Engineer: This site asks a binder to cover exposed tyrosines and a methionine while also satisfying threonine hydroxyls, an aspartate and several arginines, groups that are costly to pull out of water. The target is a predicted transcriptional regulator from Actinomycetes, and the design is a 75-residue minibinder.

The target sequence: MNRPGRQDSGGDRPLGPLETAVMNVLWAAPGPLTVRQMVDALAERDLAYTTVMTVLDNLHRKGWADRDLAGRAYRYRPRATREEHVGQVMAEALSTAADQHAALARFVDAMTPAEAAALRELLDQRREAAP

The starting binder: SRRGALRDEQEEVYREHGDAAPEYLLNLVIMKELTPAEIKIVDENMEELLRIMEEQPDPYSAFLAAFERMLELLD

Co-folded model of the target and the binder:
Amino acid sequence: MNRPGRQDSGGDRPLGPLETAVMNVLWAAPGPLTVRQMVDALAERDLAYTTVMTVLDNLHRKGWADRDLAGRAYRYRPRATREEHVGQVMAEALSTAADQHAALARFVDAMTPAEAAALRELLDQRREAAP
Amino acid sequence: SRRGALRDEQEEVYREHGDAAPEYLLNLVIMKELTPAEIKIVDENMEELLRIMEEQPDPYSAFLAAFERMLELLD
């Protein structure tokens, strides 16, 4: 069983299916969304307005979404990018390996040349930024 | 009591959420007090309830007006 994908103030519980759907909409949106806009984005699910509002409030309390007040309505945006979430999942998966070097070797072997070049560039940037 | 606990929660919501309190407080009432069938009726009329809130001069009046309309819809 994989660990929960979040390690901030909200604890280690995984997101439920609806919470995941809401976060996917927030990650795809060009800017913050109101509850009405989220309901519209999930119209095919036929969700009650109050259900969507409650999910967004829960995501905020768990530290997955930030919000600001516009008039009398909150607007929500993701606190962690999709890529930050994916990175955390990858790090957790690696931490379970008995031999992390071997696991990384397998990951690198599966990369395309373009992916390997991008990884090398990122590792070089990290080395330059570290004291 | 449930009524007493709800009033205490109302005061905290106004304190915490300011101008956003009416919508948040209405949601608390709906999720805590209403049956699924009642929630469906309210959801079908949510645009009207939100519009009523926007028309009021302050958050307390906004919640009260929407709440009274909600009770009429459920009657």

Analyst: Every structure and outcome here is computed, and none is measured. At the start, binder helix 2 lies against the target's helical residues Y49, T50, M53, T54 and D57. Helix 3 meets target A48 and Y49 and reaches R72, while binder loops touch target R72 and Y74.

Engineer: The first trial is A20V+Y24F+D58A. Does binding get worse or better?

Analyst: Far worse, the prediction says, with no reliable bound arrangement. Originally, binder A20 rests on target Y74, binder Y24 hydrogen-bonds to target D57, and binder D58 grazes target R72. Phenylalanine lacks the hydroxyl for that bond, and valine may crowd the loop, but neither effect is isolated. The start remains the working design.

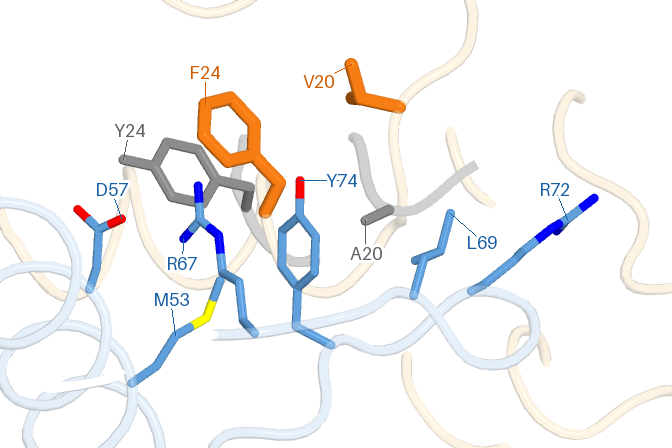
Y24F and A20V laid onto the earlier pose near target M53, D57 and Y74, with old side chains gray, new ones orange and target residues blue. Throughout, dashed lines are the polar contacts of just the one model drawn; the text follows the consensus of the predictions, so the two can differ.

Engineer: Does A62V bind less or more avidly than the working design?

Analyst: About equally avidly, as modelled. In helix 4, alanine only brushes target R72, whereas valine settles against it. The added contact brings no clear benefit, so alanine stays.

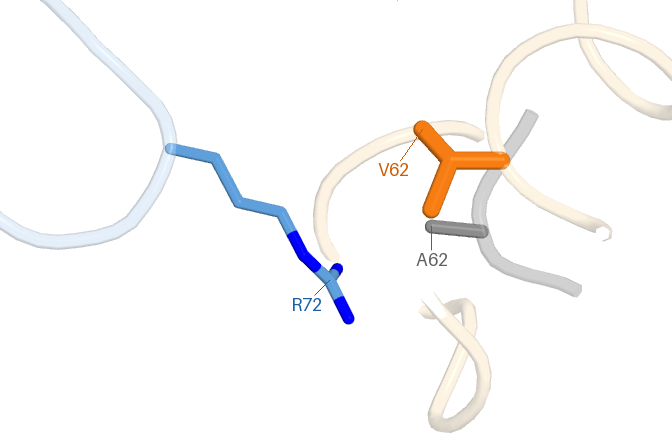
A62V beside target R72.

Engineer: What is the expected affinity change for N27H+M31E+D43N?

Analyst: A predicted increase, making this the working design. In helix 2, H27 keeps asparagine's hydrogen bond to target T54 and its contacts with T50 and M53, and now also leans on T54. Binder position 31 trades a faint touch on target T50 for one on T54.

In helix 3, N43 retains aspartate's bond to the target Y49 backbone and adds bonds to the backbone and side chain of T50. An amide can donate as well as accept hydrogen bonds, which plausibly suits threonine, though the credit belongs to the substitutions together.

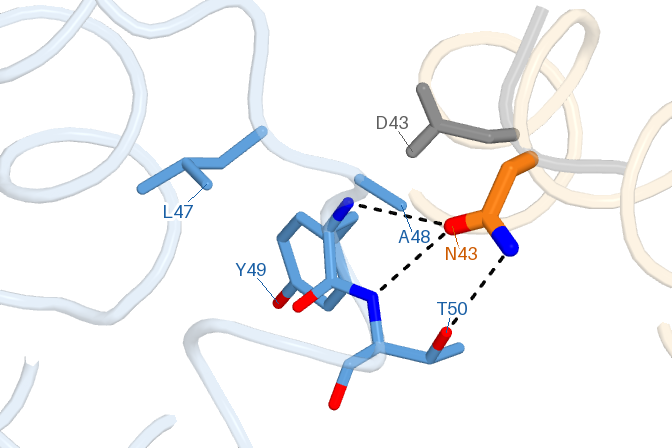
D43N beside target A48, Y49 and T50.

Engineer: Does A20E+E47Q+D58Q enhance binding?

Analyst: No, predicted binding falls sharply, and no trustworthy complex emerges. Beforehand, binder E47 has no lasting contact, and D58 only skims target R72. Glutamate at loop position 20 puts bulk and charge where alanine meets target Y74, one possible cause.

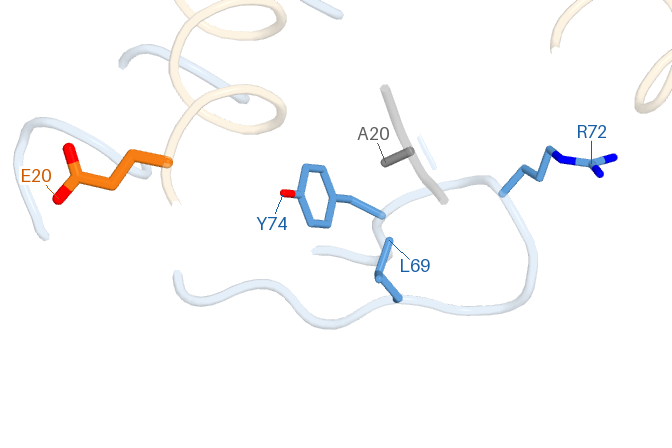
A20E laid onto the earlier pose near target L69, R72 and Y74.

Engineer: Any binding penalty from I30L+M46H+E54A?

Analyst: Yes, a computed penalty. Leucine loses isoleucine's contact with target T50, histidine still meets target Y49, and position 54 still grazes target R72. Binder D19 gains a salt bridge to that arginine, but binder H27 stops leaning on target T54, and binder N43 loses target A48 and its bond to the Y49 backbone. The new bridge apparently cannot offset a disturbed fit along the target helix.

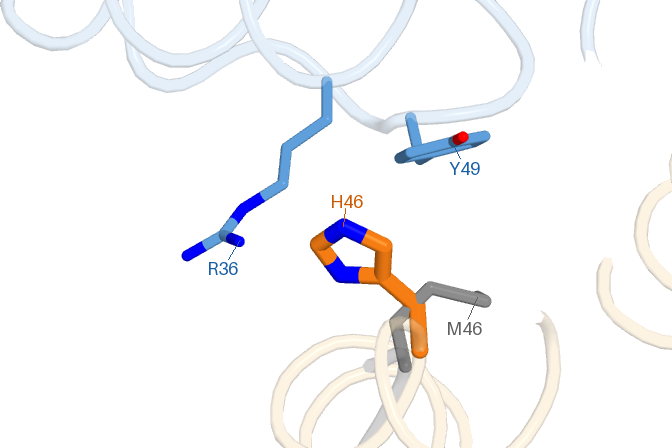
M46H near target R36 and Y49, with the old binder laid onto the new pose.

Engineer: Could E23F give the binder a tighter hold?

Analyst: No, a looser hold is predicted. This helix 2 residue still covers target Y49 and M53, but phenylalanine cannot make glutamate's hydrogen bond to the tyrosine. Binder Y24 and H27 also lose their bonds to target D57 and T54. Nonpolar contact alone seems a poor replacement for this polar network.

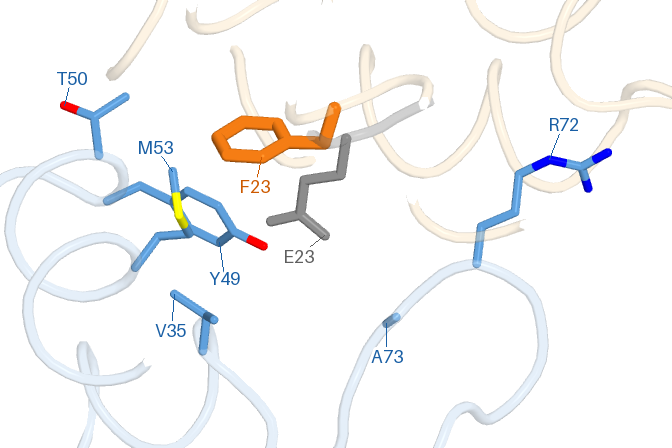
E23F among target Y49, M53, R72 and A73.

Engineer: Is binding worse or better with M53L in the binder?

Analyst: Most likely neither, by the prediction. This helix 3 residue bonds to target R72 through its backbone, which leucine does too. Methionine stays.

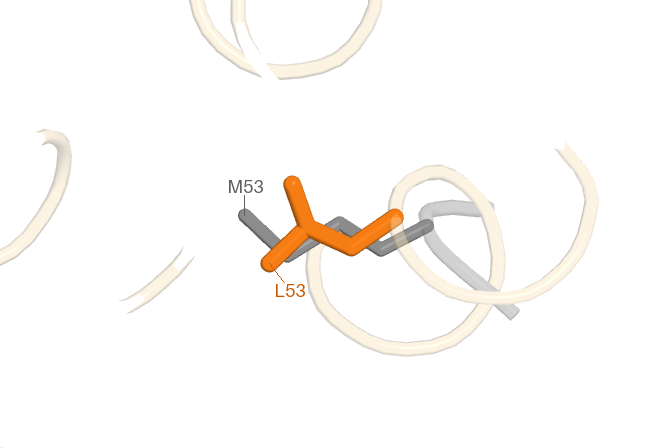
Binder M53L, with no target residue near enough to draw.

Engineer: Does the L25Q variant bind less or more avidly?

Analyst: Far more avidly, as predicted, and it becomes the working design. Neither leucine nor glutamine at this helix 2 position keeps a contact with the target. The change appears in the preceding loop: binder H17 and A20 give up their hold on target Y74, while binder A21 nestles against target A73 and Y74 and bonds to Y74 through its backbone. Glutamine may favor a different seating of the loop, though the contacts don't show how.

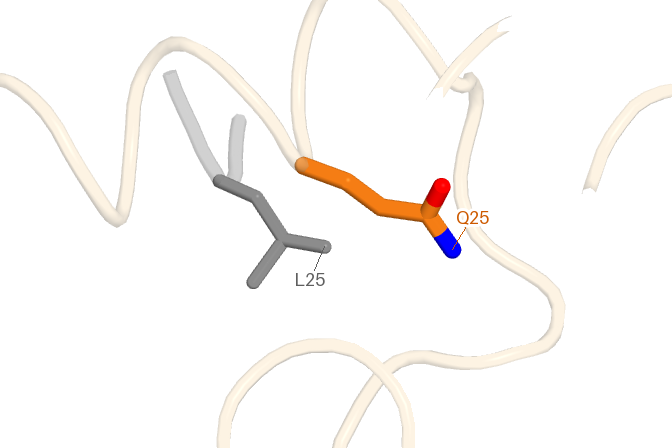
L25Q, with no target residue within drawing range.

Engineer: What affinity change is expected from Q10A+E47D+M53L?

Analyst: None to speak of is predicted. Position 10 in helix 1 makes no steady contact either way. In the working design, binder E47 now forms a salt bridge with target R36, and aspartate preserves it with less packing. Leucine matches methionine's contacts with target R72. The set is not kept.

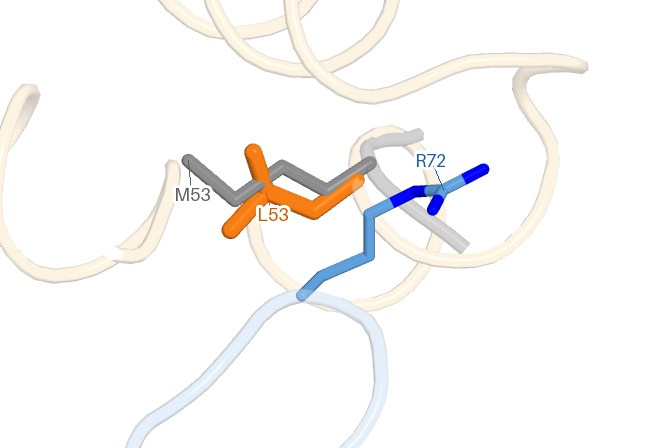
Binder M53L next to target R72.

Engineer: Does A21Y+E31R+E54R strengthen binding?

Analyst: No, modelled binding is greatly reduced, and the binder cannot be placed with confidence. Tyrosine may be too large for alanine's spot against target A73 and Y74. E31R could in principle relieve repulsion from target D57, whereas E54R brings a positive charge to where glutamate lies against target R72. This trial cannot separate those effects.

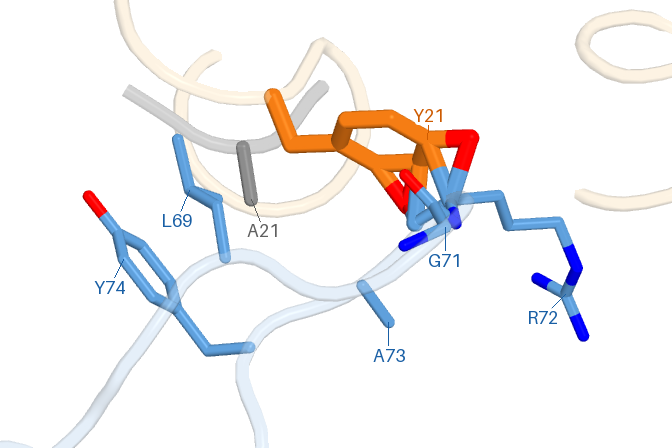
A21Y near target L69, R72, A73 and Y74.

Engineer: Any penalty from E47D alone?

Analyst: None is predicted, and no bonus either. The shorter side chain on helix 3 stops lying against target R36 but keeps the salt bridge, suggesting that the extra packing matters little. Glutamate stays.

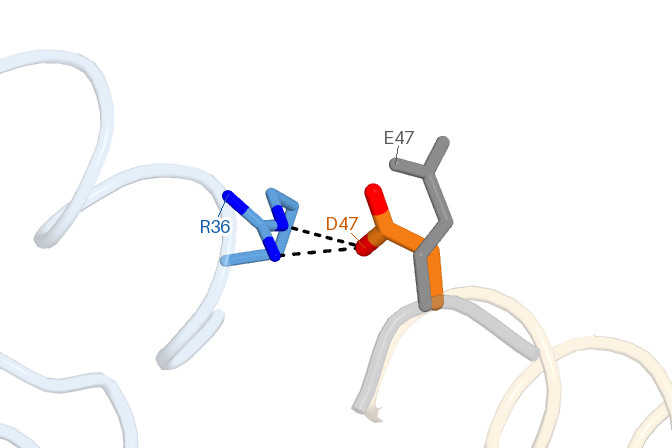
E47D beside target R36.

Engineer: Could H17N+E23L+M46F tighten the hold?

Analyst: No, the computed hold is much looser. Loop position 17 has no stable contact before or after. Leucine at 23 keeps only target M53, giving up Y49, A73 and a backbone bond with R72. Phenylalanine at 46 spreads from target Y49 onto T50 and M53, yet binder A21 and N43 lose their bonds to target Y74 and the Y49 backbone. As with E23F, lost hydrogen bonds may outweigh added hydrophobicity.

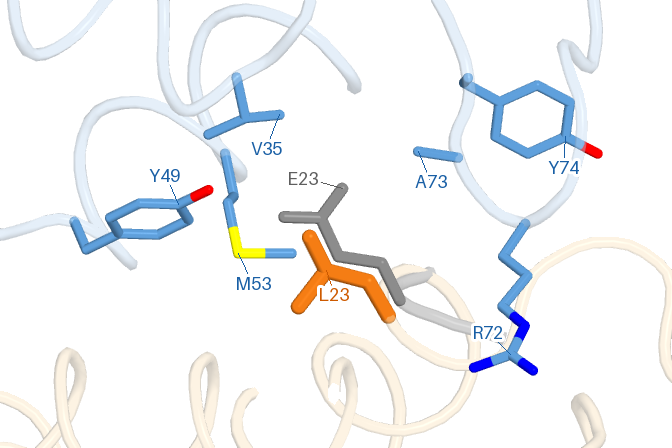
E23L among target Y49, M53, R72 and A73.

Engineer: Does binding get worse or better with F67L?

Analyst: Neither, in the prediction. This helix 4 position has no persistent target contact with either residue. Elsewhere, binder I30 gains contact with target T50, while binder A62 loses target R72. The working design is unchanged.

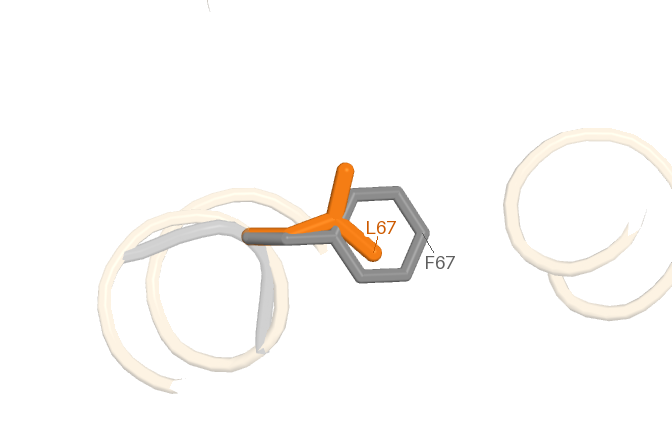
F67L, with no target residue close enough to show.

Engineer: And does M53L+L64F+F67L bind less or more avidly?

Analyst: About equally, as computed. Leucine at 53 preserves the backbone bond and packing with target R72, and neither helix 4 position engages the target. Binder I30 again picks up target T50 without evident benefit, so these substitutions are left behind.

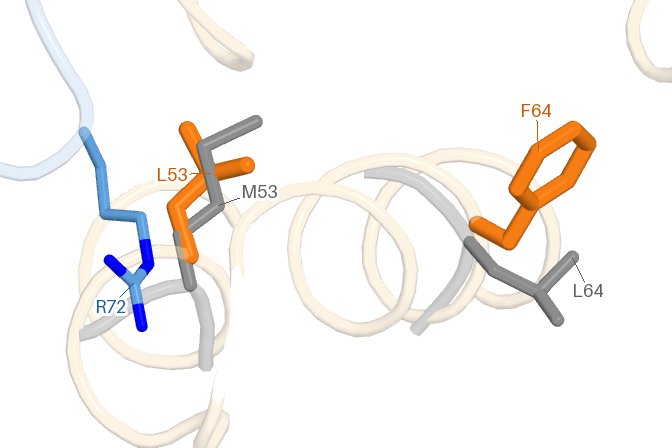
Binder M53L and L64F with target R72.

Engineer: What is the expected change in affinity for P22W+E31L+Q56E?

Analyst: A large predicted decrease. At the start of helix 2, proline's packing against target R72 gives way to a bond between backbones. Leucine removes the like charge near target D57 but only skims T50 and T54, and loop position 56 keeps its backbone bond to target R72.

Meanwhile, binder A21 loses target A73 and its bond to Y74, and binder E23 no longer rests on target Y49. Proline's rigidity may help position this stretch, although it is not tested alone.

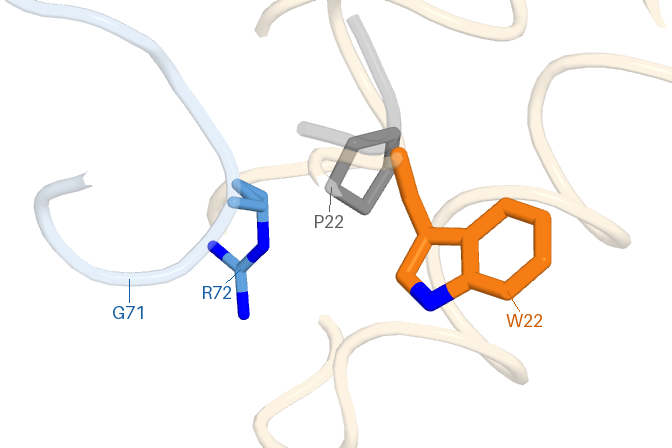
P22W beside target G71 and R72.

Engineer: Does M53L alone enhance binding in the present working design?

Analyst: No, predicted binding is essentially unaltered. Leucine keeps the backbone bond to target R72, though here it loses methionine's packing against that residue. The side-chain contact appears dispensable, and the substitution is not adopted.

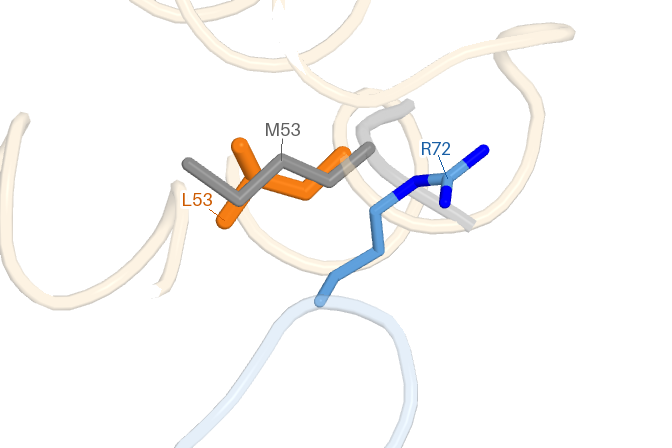
Binder M53L alongside target R72.

Engineer: Any binding penalty from A20L+P59I+A62N?

Analyst: Yes, a heavy one is predicted, with no dependable docking. In the working design, A20 brushes target Y74, while in helix 4 P59 grazes target R72 and A62 sits against it. Larger side chains might crowd these places, or losing proline might alter the start of the helix. The cause remains unresolved.

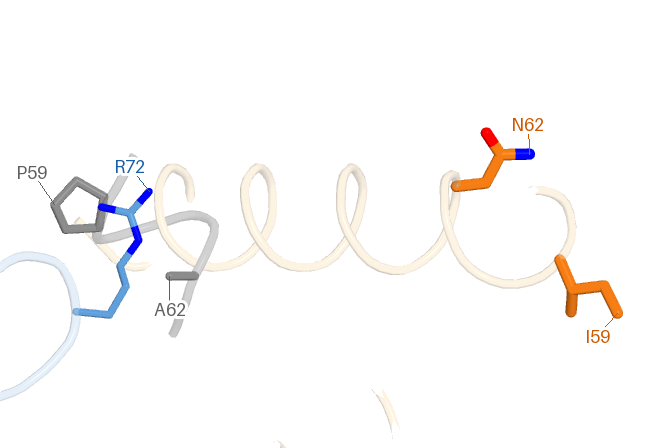
A62N and P59I laid onto the earlier pose near target R72.

Engineer: Could A21K give a tighter hold?

Analyst: No, a far looser hold is expected, and no convincing bound position is found. Alanine fits against target A73 and Y74 with its backbone bonded to Y74. A long, charged lysine probably prevents that close approach. A size limit would also fit the earlier trial containing A21Y.

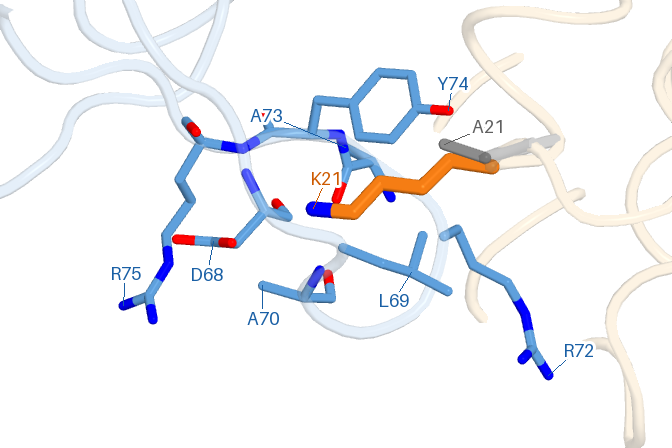
A21K near target L69, R72, A73 and Y74.

Engineer: Which design comes out best overall?

Analyst: The one carrying N27H+M31E+D43N and L25Q. It is predicted to bind far better than the start, with a confidently modelled interface.

Its sequence: SRRGALRDEQEEVYREHGDAAPEYQLHLVIEKELTPAEIKIVNENMEELLRIMEEQPDPYSAFLAAFERMLELLD

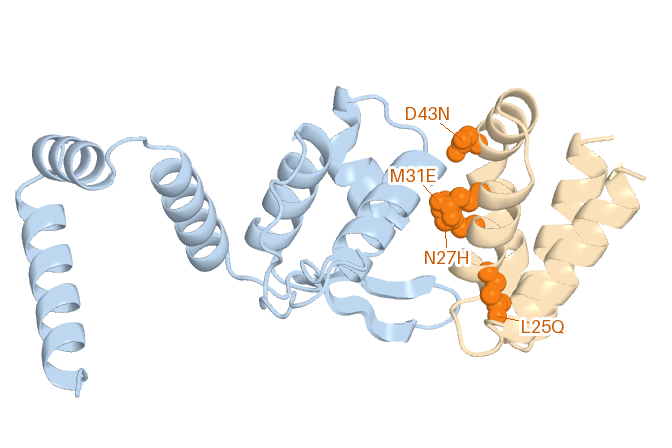
The whole final complex, with the target pale blue, the binder pale orange and side chains that differ from the start as orange spheres.

Engineer: So what does this target want from a binder?

Analyst: Along the target helix, the predictions favor side chains that both pack and hydrogen-bond: binder E23 to target Y49, binder Y24 to target D57, binder H27 to target T54, and binder N43 to target T50. The binder's nonpolar M46 and L50 cover target Y49, and either acidic residue at 47 pairs with target R36.

Around target R72, A73 and Y74, they favor close backbone contact, with a small alanine at binder position 21 and further backbone bonds from 23, 53 and 56. Methionine and leucine serve equally at 53. Glutamine is strongly preferred to leucine at 25, apparently through an indirect effect.

They argue against a long or bulky residue at 21 and a purely hydrophobic one at 23. Enlarging binder A20 or replacing P22 also looks risky, though that evidence comes only from combined substitutions. Extra nonpolar contact earns little in these predictions, and designs that gain it while losing established hydrogen bonds fare worse.